# An antibody Fv against nitrogen regulatory protein P-II, mutation by mutation

The starting design was an antibody Fv that sat across two helical stretches of the bacterial nitrogen regulatory protein P-II. Its heavy chain (HC) reached both stretches, while its light chain (LC) lay along one.

The target sequence: MREIENKKLLTIIAPGELQRMVVEQLKKRGIGGYTVVAASGAGTSGLRSGMLVSDSSVILYVIMSEERLREVLVDMDQFMSRGYRVKAFYQDISILPRKEAKPKSGEAVTD

The starting Fv: VH: QVQLVQSGAEVKKPGASVKVSCKGSGYTFTDYIVHWVRQAPGQRLEWIGEIIVLVEVPKYNQKFKGRVTLTVDISASTAYMELSSLRSEDTAVYYCARSKNDLLFTGGFAIWGQGTLVTVSS VL: DVVMTQSPLSLPVTPGEPASISCRSSQSLIYLDGKSILNWYLQKPGQSPQLLIYGASNRFSGVPDRFSGSGSGTDFTLKISRVEAEDVGVYYCMQDYYPTPTFGQGTKVEIK

Folding the sequences together gives this model.
């Protein structure tokens, strides 16, 4: 079994129209891996789209190191302070890394 | 050279609309946020709104919401501000300005257009 | 909206002397690590505003080192160590932290 790594899972909830800007900021921070889920919902501060047709939203899941997380949280805080409706939170997680176990032959394996 | 060049002065009647253009040159237009700011005679600067060019998402000062529309034409590297239902108190110099399109928002409005005088008189 | 209050509103100066302009915010502008999103602009006669200071204390590219900004939270100061004739105009502070950016009244600096 691969050796377990401890990482941070950042979750960002944003209006669909802002997805590209959030993704571009992640790329500027050197974060290349993320998963996007289409979503809908309502906040307590506003009428849920009021109808069964909900506002377009996305949820972004991003796995990263703690150092990188702090940088991205600063970005999100500034974006929120400017009045853009984005929500961000994180969790500690354990992951199976993509690296393979070393072969038992003792010879270094090149990828 | 980086610059923002605005359309010429306008004279309008109360109730009319005006559309001011702001053409950027010398830089990548989608890397910035375009702001609109006005200055009535003898008054302080007043922020009207901004548009995030990359995603074409505007945000408005609530004082002007319902009367102002911000748009961009990315292929022409041009931003537009349209103000409707003009009143005499809308007489002002209207500026466009840019700030960096990053989530830091800490760099201020570094480049400004030359200003467009809009005069609203009966 | 956040109210920005400048003092003085008029500042006659003698060339070569220092000048100081005060700006107060009705709400705290503290950003991460104690920094404040407070900018200073100069509008020379007949010109568009030009950025002098961003983030309370950072000089914009090409701004002479005689200009310096300081302060945090609600109280900010722009200093000109030795005023030159080209420094005349109206100085504005602006907060860019809250959803609606707002400017001070302006401080007119003129040679006496």

Every structure and outcome here was computed, with a model judging each interface, and none was measured. Numbering runs sequentially along each chain. Antibody residues carry HC or LC, and unprefixed residues belong to the target.

Let's get our bearings. On the first helix, HC L54, HC V55 and HC V57 of CDR-H2 covered the surface from E17 to E24. HC I52 and CDR-H3 bridged over to the second, around F79. Further along, R82 formed salt bridges with HC E50 and LC D96, just before a loop carrying G83 and Y84.

Each variant was built from the best design so far, which we'll call the parent, and compared with it.

## HC E50→S

The mutation HC E50→S ranked worse than the starting design and was dropped. The glutamate had paired with R82 and hydrogen-bonded to Y84. The variant gave no reliable pose, but a short, neutral serine presumably could not replace that charge or reach.

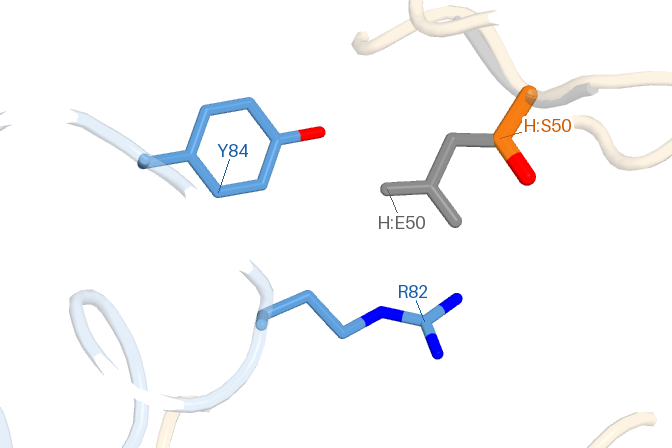
HC E50→S laid onto the parent's pose, with the old side chain gray, the new one orange, and target residues R82 and Y84 blue. Throughout, dashed lines are the polar contacts of just the one model drawn; the discussion ignores those that don't recur across predictions.

## HC D102→K

In CDR-H3, HC D102→K was predicted to stabilize the complex greatly. The aspartate had only grazed Q25 and K28, whereas the lysine made a backbone hydrogen bond to K28, as HC N101 lost its own. HC L103 traded packing against M21 and Q25 for a backbone hydrogen bond to Q25, HC T106 bonded to Q78, and LC Y31 met D77.

Why would lysine do well beside another lysine? The benefit may have come from the loop resettling, since no new charge pair appeared. This variant became the parent.

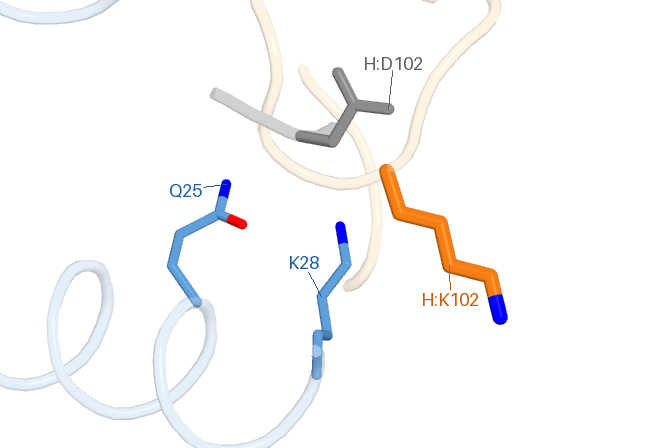
HC D102→K beside target residues Q25 and K28.

## HC L54→Y and LC P99→T

Combining HC L54→Y with LC P99→T ranked far worse, and neither was kept. In the parent, the leucine lay against R20 and E24, with a backbone hydrogen bond to R20, and the proline rested on R82. Tyrosine may have been too bulky, or threonine may have loosened CDR-L3. The variant could not be placed with confidence, and the two effects could not be separated.

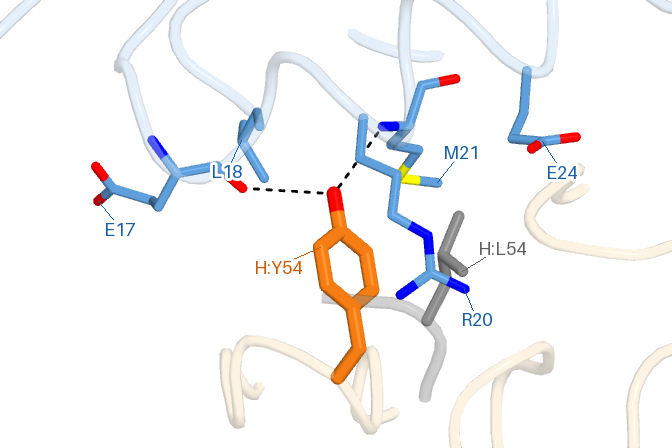
HC L54→Y among target residues E17, L18, R20, M21 and E24.

## HC L104→H and LC P99→E

The pair HC L104→H and LC P99→E was predicted to destabilize the complex severely, so the parent stood. The leucine had leaned on Q25 and Q78, and the proline on R82. You might expect glutamate to suit a nearby arginine, but no dependable pose emerged. Burying polar groups in place of nonpolar ones may have been costly at either site.

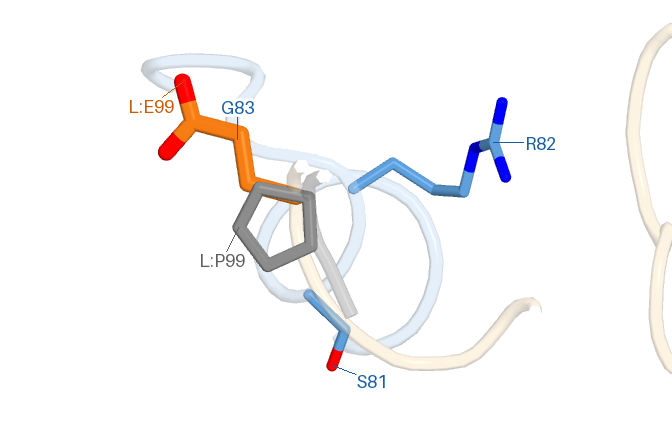
LC P99→E near target residues S81, R82 and G83.

## HC F105→P

On its own, HC F105→P ranked far worse and was set aside. The phenylalanine had nestled among F79, R82 and Y84. The variant's placement was uncertain, but the much smaller proline plausibly left that aromatic patch poorly covered.

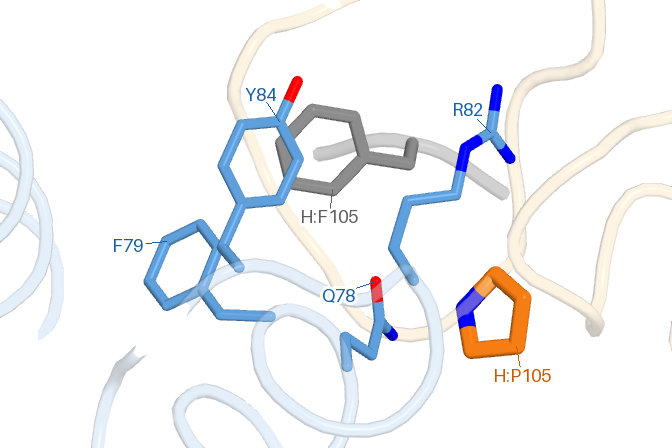
HC F105→P laid onto the parent's pose, with target residues Q78, F79, R82 and Y84.

## LC P99→A

With LC P99→A, the ranking was essentially unchanged, and the proline stayed. Its packing against R82 gave way to a hydrogen bond between the backbones of the alanine and S81. Alanine has a backbone NH that proline lacks, and one interaction may have paid for the other.

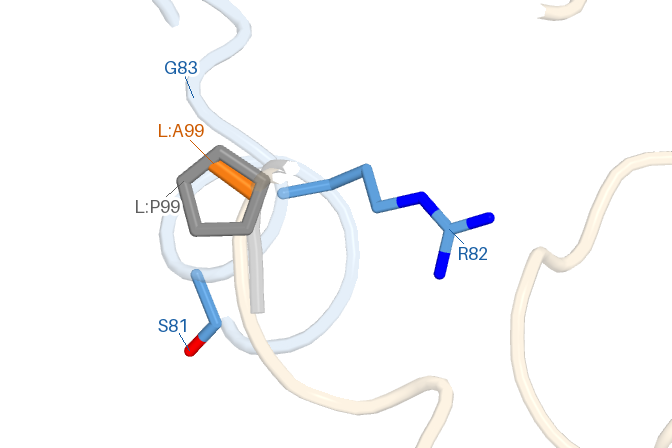
LC P99→A beside target residues S81, R82 and G83.

## HC K102→N

The variant HC K102→N ranked about level with the parent, which kept its lysine. Asparagine preserved the backbone hydrogen bond to K28 and also lay against that residue. So a positive charge seemed unnecessary here, and the earlier gain may have owed more to removing aspartate.

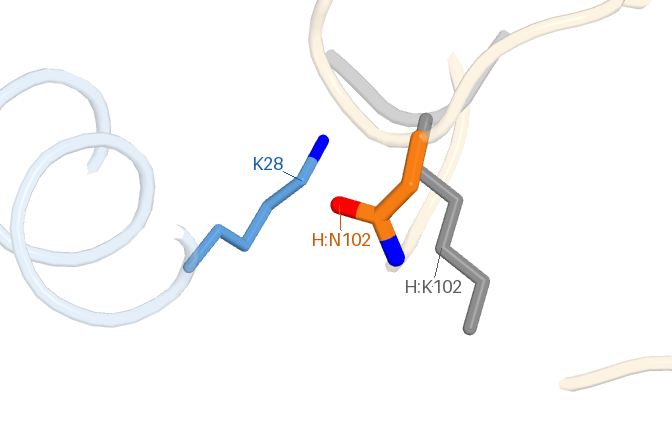
HC K102→N next to target residue K28.

## HC I33→F and HC F105→P

Together, HC I33→F and HC F105→P were predicted to stabilize the complex. In CDR-H1, the isoleucine had made no lasting contact, but the new phenylalanine reached F79 and Y84. The proline still touched F79 and R82 and added a backbone hydrogen bond to R82. Nearby contacts shifted too, with HC L104 meeting F79 and HC L103 losing its bond to Q25.

Remember that this proline alone had ranked far worse on the same parent. HC F33 therefore made the difference, probably by supplying the missing aromatic ring from another loop, though it was never tried without the proline. Both mutations were carried forward.

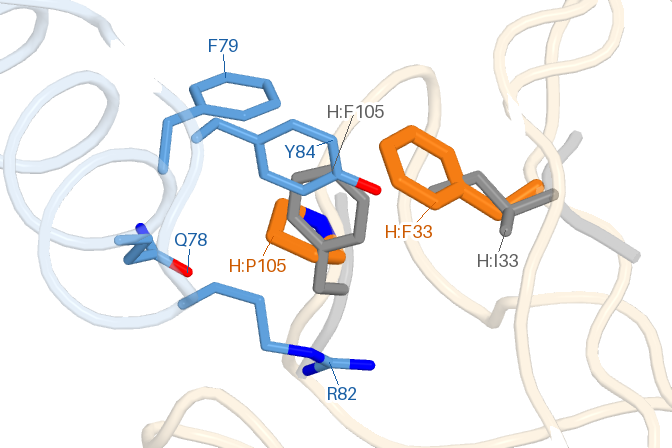
HC I33→F and HC F105→P with target residues Q78, F79, R82 and Y84.

## HC P105→W

At the same CDR-H3 position, HC P105→W ranked worse, so proline remained. Tryptophan covered Q78, F79 and R82, but the backbone hydrogen bond to R82 disappeared. Despite some polar contacts gained elsewhere, HC F33 came off Y84, and HC L104 off Q25 and D75. With HC F33 in place, a second large ring may have crowded the patch.

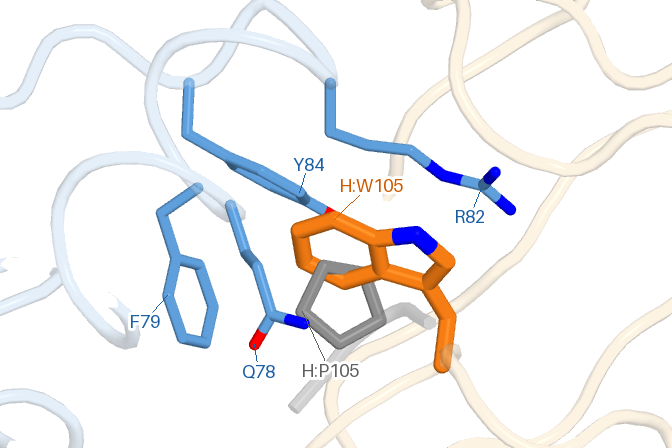
HC P105→W against target residues Q78, F79, R82 and Y84.

## HC E50→F

The mutation HC E50→F was predicted to destabilize the complex and was not retained. The ring lay against R82 and Y84, but gave up the salt bridge and hydrogen bond, and the backbone bonds around R82 were reshuffled. Both a small polar residue and a large nonpolar one had now fallen short, suggesting that the carboxylate itself mattered.

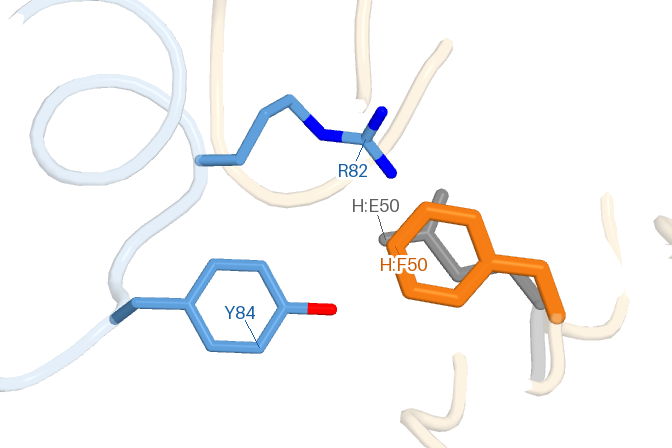
HC E50→F beside target residues R82 and Y84.

## HC L103→Y and LC L32→F

Pairing HC L103→Y with LC L32→F left predicted stability about the same, and the parent was kept. The tyrosine added Q25 to the existing contact with E24. The phenylalanine reproduced the leucine's contacts with L73, V74 and D77, while LC Y31 slipped off Q78. Both sites apparently had room for a ring, although opposing effects could have cancelled.

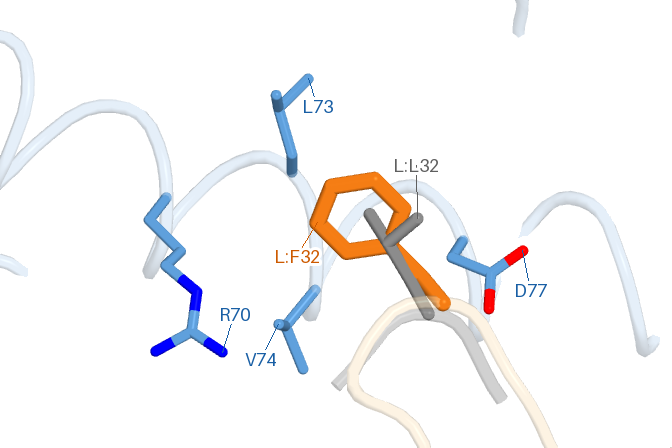
LC L32→F near target residues R70, L73, V74 and D77.

## LC Y97→M and LC P99→A

In CDR-L3, LC Y97→M with LC P99→A ranked far worse and was discarded. The tyrosine had hydrogen-bonded to D77, rested on S81 and made backbone bonds to S81 and R82, while the proline touched R82. There was no trustworthy pose to compare. Since the alanine had been neutral in an earlier parent, suspicion fell on losing the tyrosine's ring and hydroxyl.

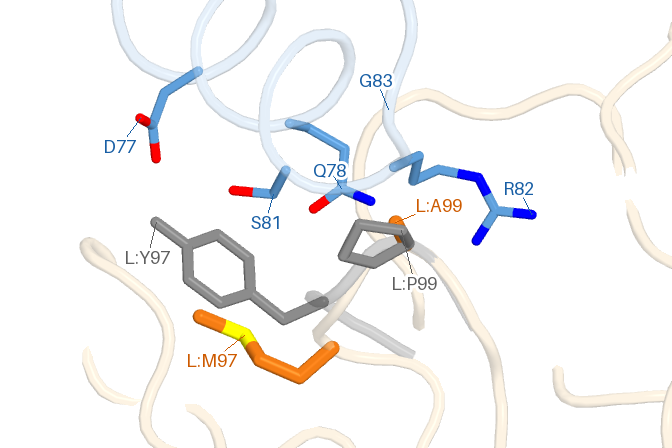
LC Y97→M and LC P99→A with target residues D77, Q78, S81, R82 and G83.

## HC I52→F

Back in CDR-H2, HC I52→F was predicted to destabilize the complex greatly, and isoleucine stayed. It had spanned M21 and Y84, whereas phenylalanine held only M21. HC V57 also lost E17, although HC L104 gained Q78. A compact, branched side chain seemed to fit this gap better than a flat ring.

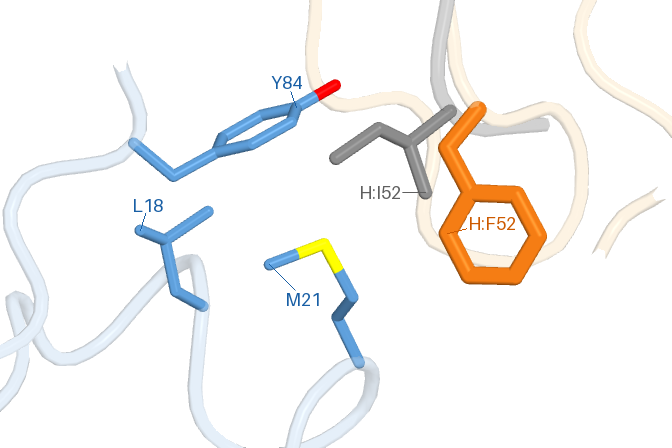
HC I52→F among target residues L18, M21 and Y84.

## HC K59→N and LC Y97→N

The variant carrying HC K59→N and LC Y97→N ranked far worse, leaving the parent in place. The lysine had hydrogen-bonded to the backbone of R82 and stretched along G83 and Y84, while the tyrosine engaged D77, S81 and R82. Asparagine may have been too short at either site, but no convincing pose was found, and neither mutation was tested alone.

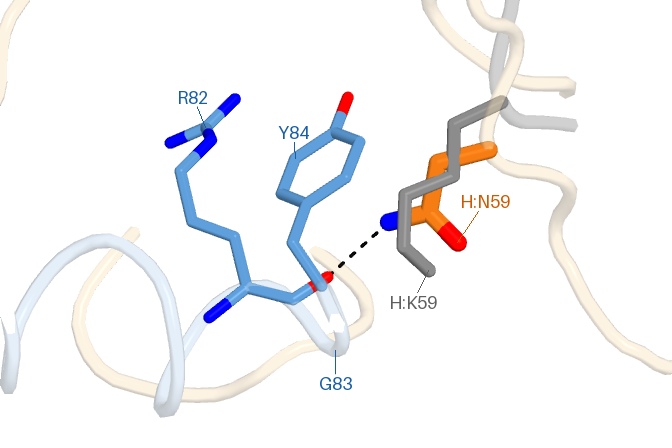
HC K59→N near target residues R82, G83 and Y84.

## HC L54→S

The single mutation HC L54→S was predicted to destabilize the complex sharply and was dropped. Leucine had lain across R20 and E24, whose charged tips sit on nonpolar stems. The variant's pose was unresolved, but serine was probably too small and polar to cover those stems. The earlier tyrosine variant also fitted a preference for leucine, although it carried a second mutation.

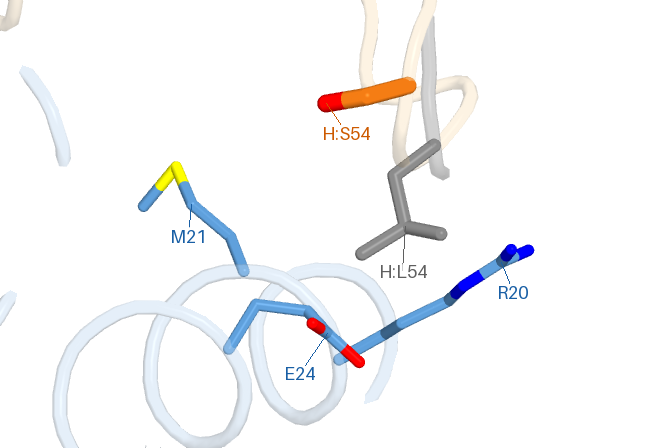
HC L54→S beside target residues R20, M21 and E24.

## LC Y31→G

In CDR-L1, LC Y31→G ranked better and was kept. The tyrosine had pressed against V74 and Q78, while glycine merely brushed D77, and LC L32 lost V74. In exchange, HC P105 reached Q78, LC Y97 settled against D77, and LC Y98 gained a backbone hydrogen bond to R82. Glycine's own contacts could not explain the gain, but removing the ring may have let neighboring loops seat more closely.

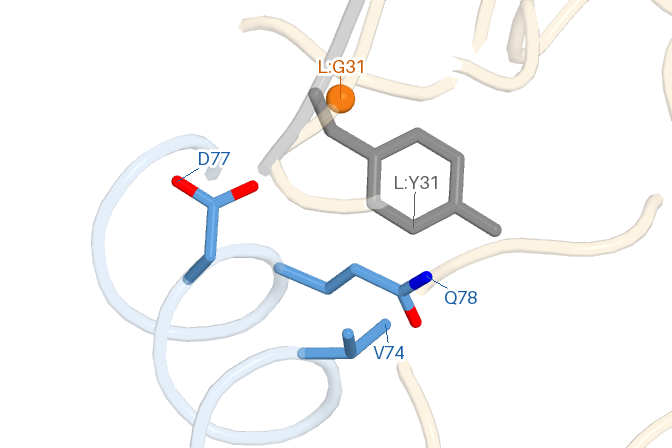
LC Y31→G with target residues V74, D77 and Q78.

## HC I33→F, HC D102→K, HC F105→P and LC Y31→G together

The best design overall carried these four mutations. It ranked far better than the start, and its interface was predicted with confidence.

Its sequence: VH: QVQLVQSGAEVKKPGASVKVSCKGSGYTFTDYFVHWVRQAPGQRLEWIGEIIVLVEVPKYNQKFKGRVTLTVDISASTAYMELSSLRSEDTAVYYCARSKNKLLPTGGFAIWGQGTLVTVSS VL: DVVMTQSPLSLPVTPGEPASISCRSSQSLIGLDGKSILNWYLQKPGQSPQLLIYGASNRFSGVPDRFSGSGSGTDFTLKISRVEAEDVGVYYCMQDYYPTPTFGQGTKVEIK

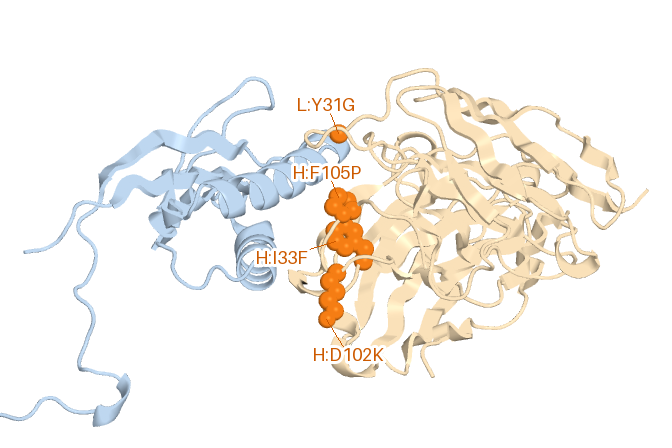
The whole final complex, with the target pale blue, the Fv pale orange and the side chains that differ from the start as orange spheres.

## What this target wanted from a binder

So what should you take away? The predictions favored a close fit around F79, R82 and Y84. That meant a carboxylate at HC E50, a branched aliphatic residue at HC I52, and an aromatic ring on the patch, best supplied by HC F33 alongside a compact HC P105. The long HC K59 and the hydroxyl-bearing ring of LC Y97 appeared to support this region, though both were changed only in pairs.

On the first helix, the predictions favored leucine at HC 54, across R20 and E24, and lysine or asparagine over aspartate at HC 102, near K28. Beside the second, they favored glycine over tyrosine at LC 31.

They argued against removing the charge at HC 50, shrinking HC 54 to serine, leaving the aromatic patch without a ring, and adding bulk at HC 52, or at HC 105 once HC F33 was present. Above all, they favored choosing neighboring residues together, since the same proline ranked far worse alone and better with an aromatic partner.